User: The target is serine O-acetyltransferase from Alicyclobacillaceae.

Target sequence: MTSREEIARKLSENCAKWFQGRVCHPEPDQIDRMVRILHQVLLPNYFGGGRDLTANIDALGEVMAAQIHRAMFQRCIEREATPQTRSVAEAKAEAVISRLPELQEMVYEDVVETYQGDPAATGYDEVILTYPGLFALTVYRTAHIMHQLDIPLLPRMMTEYAHRVTGIDLHPGATIGRGIMIDHGTGIVIGETAVVGNHVKIYQGVTLGALYFPRDEAGEMVRKTKRHPTVEDYVVLYAHATVLGGDTVIGHHSVIGSNAWVTSSVPPYSKVRYQAESMVETRAHG

Starting minibinder sequence: MDERRRRKRRRLIIVYINGKRYEMNEEEYKEFMRRARELYKRGEGEDFEDIEIMFIDIEEPEEER

Computed backbone of the complex, before any changes:
């Protein structure tokens, strides 16, 4: 009797105890492949390798349809893997594919905004080949379309793949406008119900988060409520600024200073700082 | 237990509007925000150019009992 067999038995018992059944889900290695093909399609002069663009679009559509199908039909073994369920997944993949020209425009606008906003950038080539903010945005913009199509799991798995690679956490449910600069980016968190306008600049460590989580009359968390802030056009969020709350609005053209803790709305054209003070009284002889 | 966790927190808001300094509590700041948003909606918000805001959260010791 080998210790491997005993370990396997105990592991299987725990699986049955805690979680039951097999879940049909998108395949992590296919998400990596999808993101690579996505870049080959959207930025073909950089990542296409001279390959036929139509062939890359076809490959993207095929991997999207397969992974969307796995995301939508939990028991992909039997009743849910039918010609009809495949047709639904293919239609959603085609809806994403039809948006590729618009996606490309958005990504190129992000490149231009980033170059224009960063004096360290030597040109568009450097932004495209090296900036993690552009990578995270490119994946997010595609995943957001899938999220709007009510595709479960896959959009979040895509943005979490980008999050692991870049340190930038853009929830696929967030609404992010055009012409976005993310500089450095490590530690950024943009929550599910956040709204970010056009021409916003976001530095490393910025959080657009919830202040608290409302509950219904049955005591259950209310999902999908607006609980993350709104940041209007032309706002600059400097490093490690934290903005919290679904009712919090940062007015356009405002600047949130580094390390600021902001839980109240601000008007447009504001420069905002934050200071925490502790009033300390030392007890005499006590 | 909950009484010991109820630290007194107050917010002081310093707002500079066109170089002039105003001190506000949260109620006054809410009214300032309401009025400012109405003016910007009507295209009259340029009266609030050069706004600087400092949020100051002050955590005070518990009162003795």
């Amino acid at each position: 009797m080998t210790s491997r067999e005993e370990i396997a038995r105990k592991l299987s018992e725990n699986c049955a105890k805690w979680f039951q059944g097999r879940v049909c889900h998108p395949e992590p290695d296919q998400i990596d492949r999808m993101v690579r093909i996505l870049h080959q399609v959207l930025l073909p002069n950089y990542f296409g390798g001279g390959r036929d663009l139509t062939a890359n679009i076809d490959a993207l559509g095929e991997v999207m349809a397969a992974q969307i199908h796995r995301a939508m039909f939990q028991r992909c073994i039997e009743r849910e893997a039918t010609p009809q369920t495949r047709s639904v997944a293919e239609a959603k993949a085609e809806a994403v594919i039809s948006r590729l020209p618009e996606l490309q425009e958005m990504v190129y606008e992000d490149v231009v905004e980033t170059y224009q906003g960063d004096p360290a950038a030597t040109g568009y080539d450097e932004v495209i080949l090296t900036y993690p903010g552009l990578f995270a945005l490119t994946v997010y913009r595609t995943a957001h379309i899938m999220h709007q199509l009510d595709i479960p799991l896959l959009p979040r798995m895509m943005t979490e793949y980008a999050h692991r690679v870049t340190g930038i956490d853009l929830h696929p449910g967030a609404t992010i406008g055009r012409g976005i600069m993310i500089d450095h980016g490590t530690g950024i968190v943009i929550g599910e119900t956040a709204v970010v306008g056009n021409h916003v600049k976001i530095y490393q460590g910025v959080t657009l988060g919830a202040l608290y989580f409302p509950r219904d009359e049955a005591g259950e968390m209310v999902r999908k409520t607006k609980r993350h802030p709104t940041v209007e056009d032309y706002v600059v969020l400097y490093a490690h600024a934290t903005v919290l709350g679904g009712d919090t609005v940062i007015g356009h053209h405002s600047v949130i200073g580094s390390n600021a803790w902001v839980t109240s709305s601000v008007p447009p054209y504001s420069k905002v700082r934050y200071q925490a003070e502790s009033m300390v009284e030392t007890r005499a002889h006590g | 237990m909950d009484e010991r966790r109820r630290r007194k927190r107050r917010r002081l808001i310093i707002v500079y509007i066109n170089g002039k300094r105003y001190e506000m509590n949260e109620e006054e700041y809410k009214e300032f925000m309401r009025r400012a948003r109405e003016l910007y909606k009507r295209g009259e918000g340029e009266d609030f150019e050069d706004i600087e805001i400092m949020f100051i959260d002050i955590e005070e010791p518990e009162e003795e009992r």

Model: All structures and outcomes here are computed predictions, and none has been confirmed by experiment.

User: What does M33Y+F55D do to the binder?

Model: Predicted affinity is lower, so the starting design remains the parent. On the binder's helix, Y33 keeps methionine's contacts with target S265, V266 and P267. On its third strand, F55 rests against target S264, V266 and V272 and makes backbone hydrogen bonds with R273 and Q275, whereas D55 only grazes target W261. A charge on this largely nonpolar patch is the likely problem, though the substitutions are not separated here.

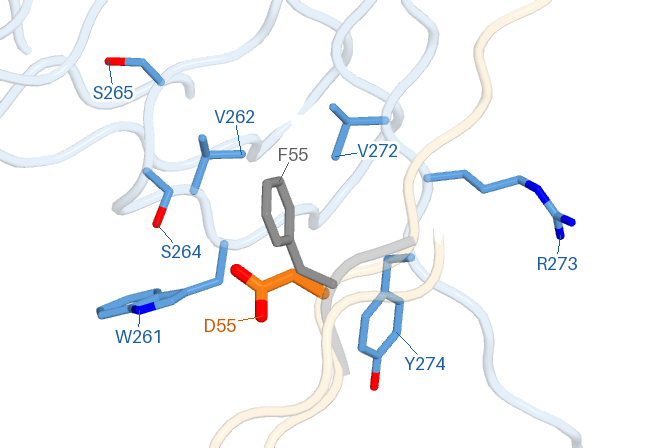
F55D near target S264, V272 and R273, with the old side chain gray, the new one orange and target residues blue. Dashes in these pictures mark polar contacts in a single prediction; the text follows the consensus of the predictions, so the two can differ.

User: What about F55R?

Model: It is expected to hurt badly, and the parent stays. The binder has no reliable predicted placement, so its new contacts are unknown. A long, charged arginine is probably a poor replacement for a ring lying against the target's valines.

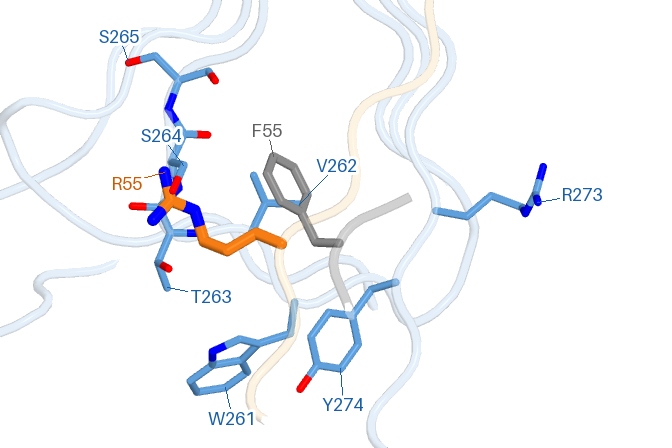
F55R overlaid on the parent's pose, near target W261, S264 and R273.

User: How does Y40H fare?

Model: Predicted affinity is higher, and this design becomes the parent. On the helix, Y40 touches target P268, while H40 reaches both P268 and Y269. The smaller ring may fit this target loop better. Contacts also shift along the binder's strand: I53 trades target V266 for V272, I56 gains target Q275, and I51 leaves target P267.

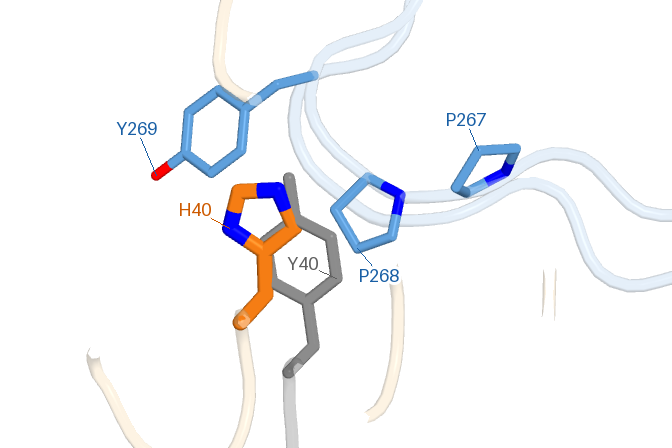
Y40H beside target P267, P268 and Y269.

User: And I53V?

Model: Predicted affinity falls sharply, so I53 is kept. This strand residue sits against target P267 and V272, with backbone hydrogen bonds to target K271 and R273. With valine, the complex cannot be modelled with confidence. Valine is just one carbon smaller, which suggests that isoleucine's full reach is needed to fill the space.

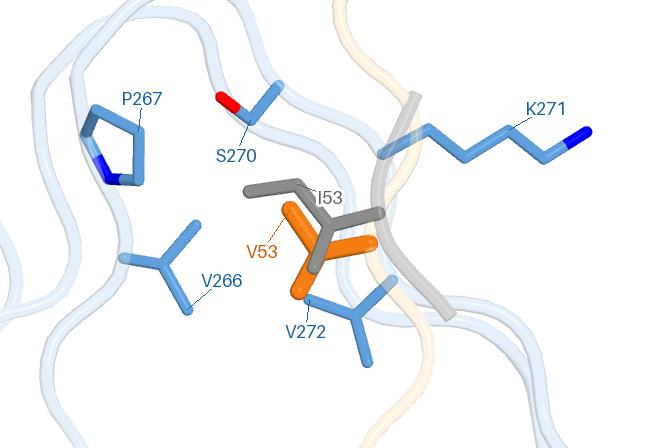
I53V among target V266, P267 and V272.

User: What happens with F55W?

Model: This is expected to hurt a great deal, and the parent is unchanged. The snug contact of F55 with target S264, V266 and V272 gives way to an uncertain binding arrangement. Tryptophan is aromatic too, but its larger ring system may not fit where the two strands pair.

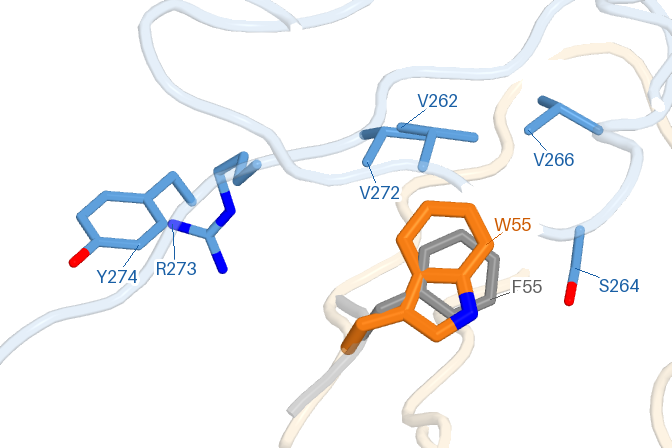
F55W near target S264, V266 and V272.

User: What is the effect of H40R?

Model: Predicted affinity is much lower, so H40 stays. Histidine lies against target P268 and Y269, but the arginine design has no dependable pose. Both tyrosine and histidine offer a flat ring to the target's proline, and a flexible, charged chain may be unable to do the same job.

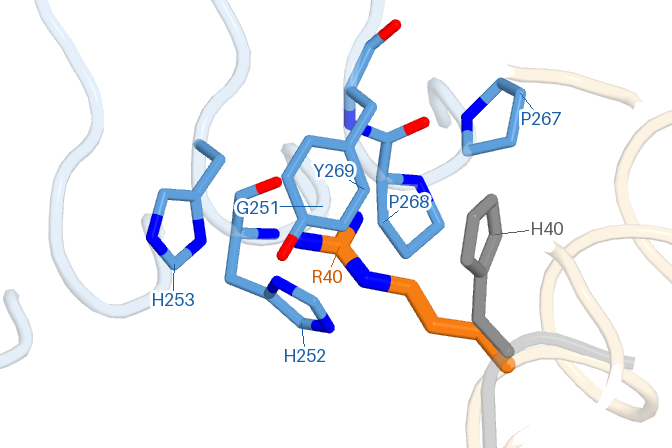
H40R overlaid on the parent's pose, near target P267, P268 and Y269.

User: How about E49K+P61Y?

Model: The pair is expected to help, and both substitutions enter the parent. In a binder loop, E49 hardly reaches target Y269, while K49 settles against it. On the strand, P61 only brushes target M279 and E281, whereas Y61 forms backbone hydrogen bonds with both and contacts target V280. Binder E63 also gains target V280 and E281, although E60 loses target M279.

Proline lacks a backbone NH, so replacing it plausibly lets the strand pairing run further. Neither substitution appears alone, so their shares are unknown.

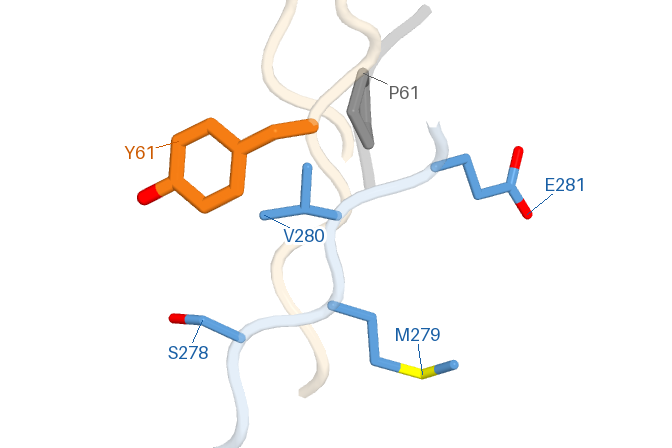
P61Y alongside target M279, V280 and E281.

User: What does E63Q do?

Model: Predicted affinity is about the same, and the parent keeps E63. Near the end of the strand, either residue touches target V280 and makes a backbone hydrogen bond with target E281. These contacts do not require a charge, which may be why removing it matters little.

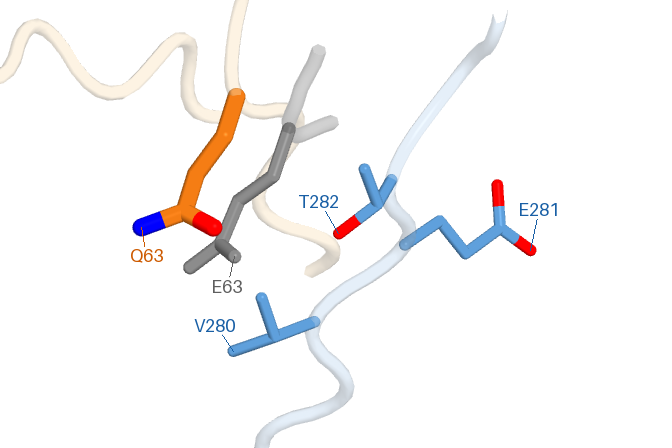
E63Q beside target V280, E281 and T282.

User: And D50W+M54E?

Model: Together they are expected to hurt, and neither is kept. Loop residue D50 has only glancing contact with target Y269, while W50 makes a backbone hydrogen bond to it. On the strand, M54 lies against target R273 and Y274; E54 instead forms a salt bridge with R273 and a hydrogen bond to target Q275. Binder I53 loses target V272. The new polar bonds may not make up for the lost nonpolar contact, but either substitution could be responsible.

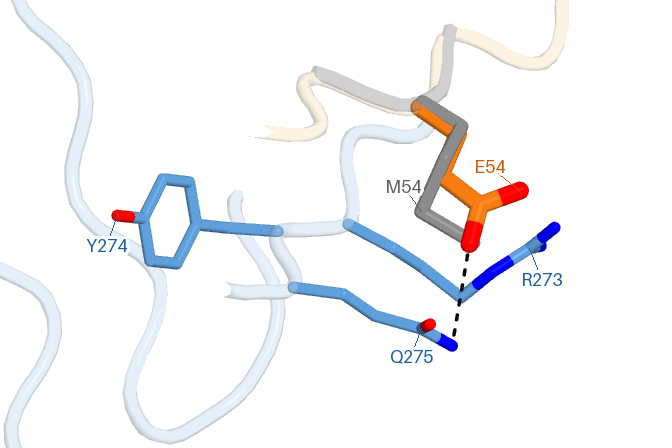
M54E next to target R273, Y274 and Q275.

User: What comes of D57Q?

Model: Predicted affinity is lower, leaving the parent as it is. In mid-strand, D57 rests on target Y274 and hydrogen-bonds to it, while its backbone pairs with target Q275 and E277. Q57 holds no lasting contact, and binder I51, I53 and M54 lose their respective links to target Y269, V272 and Y274. The short carboxylate seems to anchor the strand in a way that a longer, neutral amide does not.

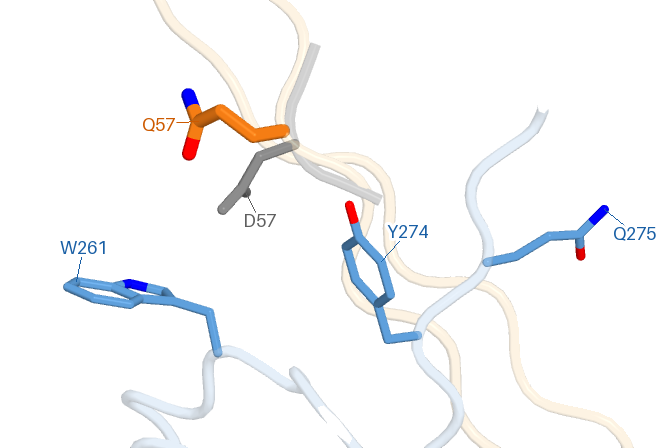
D57Q near target W261, Y274 and Q275.

User: How does A36R turn out?

Model: It is expected to hurt, so A36 remains. This helix alanine sits against target P267, whereas R36 finds no stable partner. Binder I53 gains target V266, but H40 loses target P268 and Y269, and R37 loses its salt bridge to target E232. The bulky arginine probably pushes the helix away from the target.

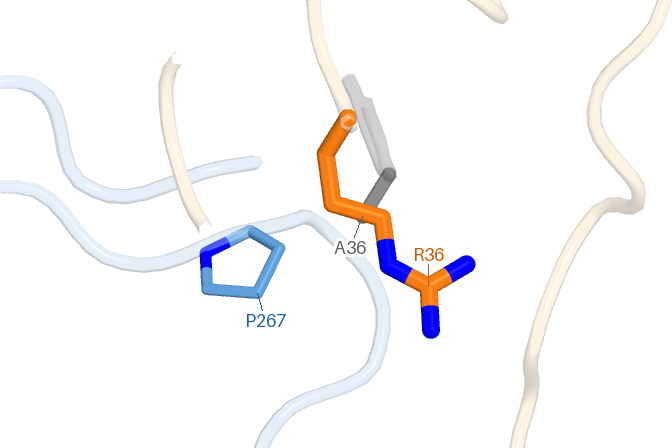
A36R beside target P267.

User: What about M33Y alone?

Model: Predicted affinity is higher, and Y33 joins the parent. Both side chains touch target S265, V266 and P267, so the contacts do not explain the gain, though a rigid ring may cover that surface better. The result points to F55D as the liability in M33Y+F55D, with the caveat that the parent has changed since then.

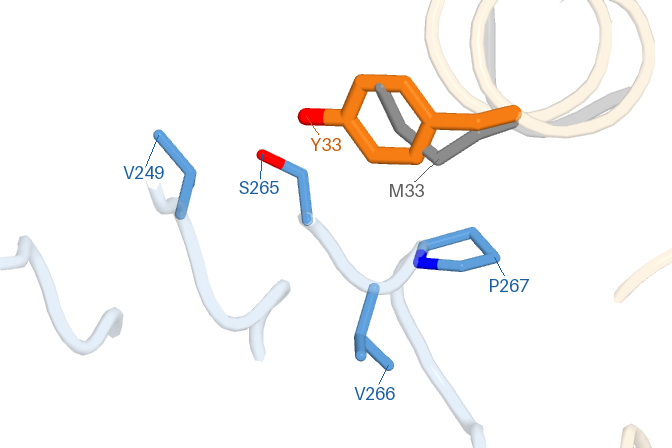
M33Y against target S265, V266 and P267.

User: What does F55M+D57Q do?

Model: Predicted affinity is far lower, and both are dropped. M55 keeps target S264 but loses phenylalanine's contacts with V266 and V272 and its backbone bonds to R273 and Q275. Q57 again lacks aspartate's hold on target Y274, Q275 and E277. Binder I56, I58 and E59 also lose contacts with target E277 or M279, while E52 gains a salt bridge to target R273. D57Q alone costs less on an earlier parent, hinting that flexible methionine cannot stand in for the ring.

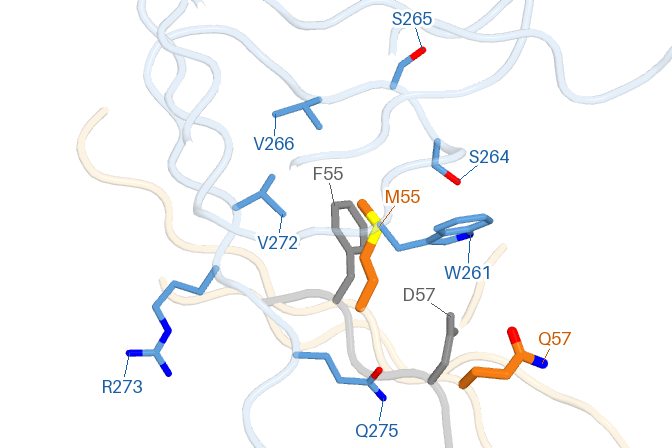
F55M+D57Q near target S264, V266, V272 and Q275.

User: And M54L+E62I?

Model: Predicted affinity is essentially unchanged, so the parent stays. Like methionine, L54 lies against target R273 and Y274. Further along the strand, I62 still touches target R283, but it loses both glutamate's salt bridge to that arginine and its unfavorable closeness to target E281. Those effects may cancel, though the paired substitutions could also mask each other.

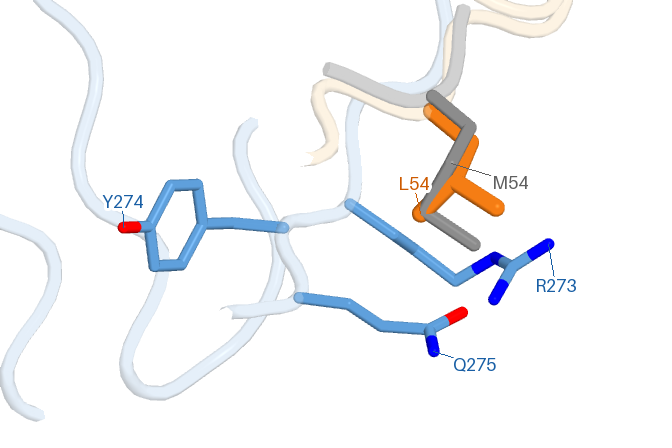
M54L beside target R273, Y274 and Q275.

User: Which design is best overall?

Model: The one carrying M33Y+Y40H+E49K+P61Y. Its predicted affinity is much higher than the starting design's, and its interface is modelled with confidence.

Final sequence: MDERRRRKRRRLIIVYINGKRYEMNEEEYKEFYRRARELHKRGEGEDFKDIEIMFIDIEEYEEER

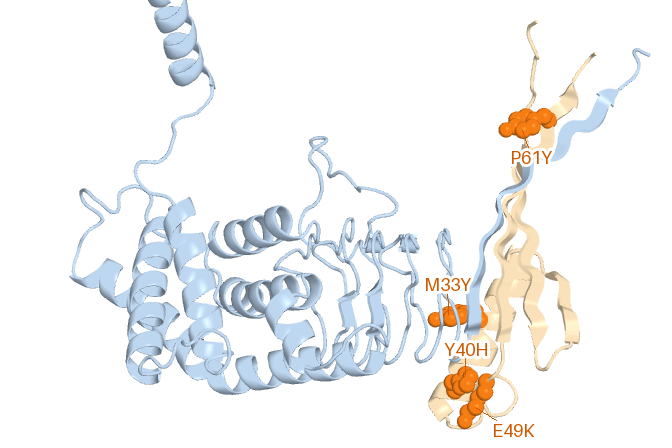
The whole final complex, with the target pale blue, the binder pale orange and side chains that differ from the start as orange spheres.

User: What does this target want from a binder?

Model: The predictions favor a binder strand that pairs with the target backbone from Y269 to E281. On that strand, they favor isoleucine at 53 and phenylalanine at 55 against the patch formed by target V266, P267 and V272, and aspartate at 57 for target Y274. Position 54 appears to accept methionine or leucine, and the charge at 63 seems dispensable. Tyrosine in place of proline at 61 is favored together with lysine at loop position 49.

They also favor a binder helix close against target S265 to Y269, with tyrosine at 33, a small alanine at 36 and histidine at 40.

The changes predicted to be worth avoiding are arginine at binder 36 or 40, valine at 53, glutamine at 57, and a charged, larger or probably even a more flexible side chain at 55.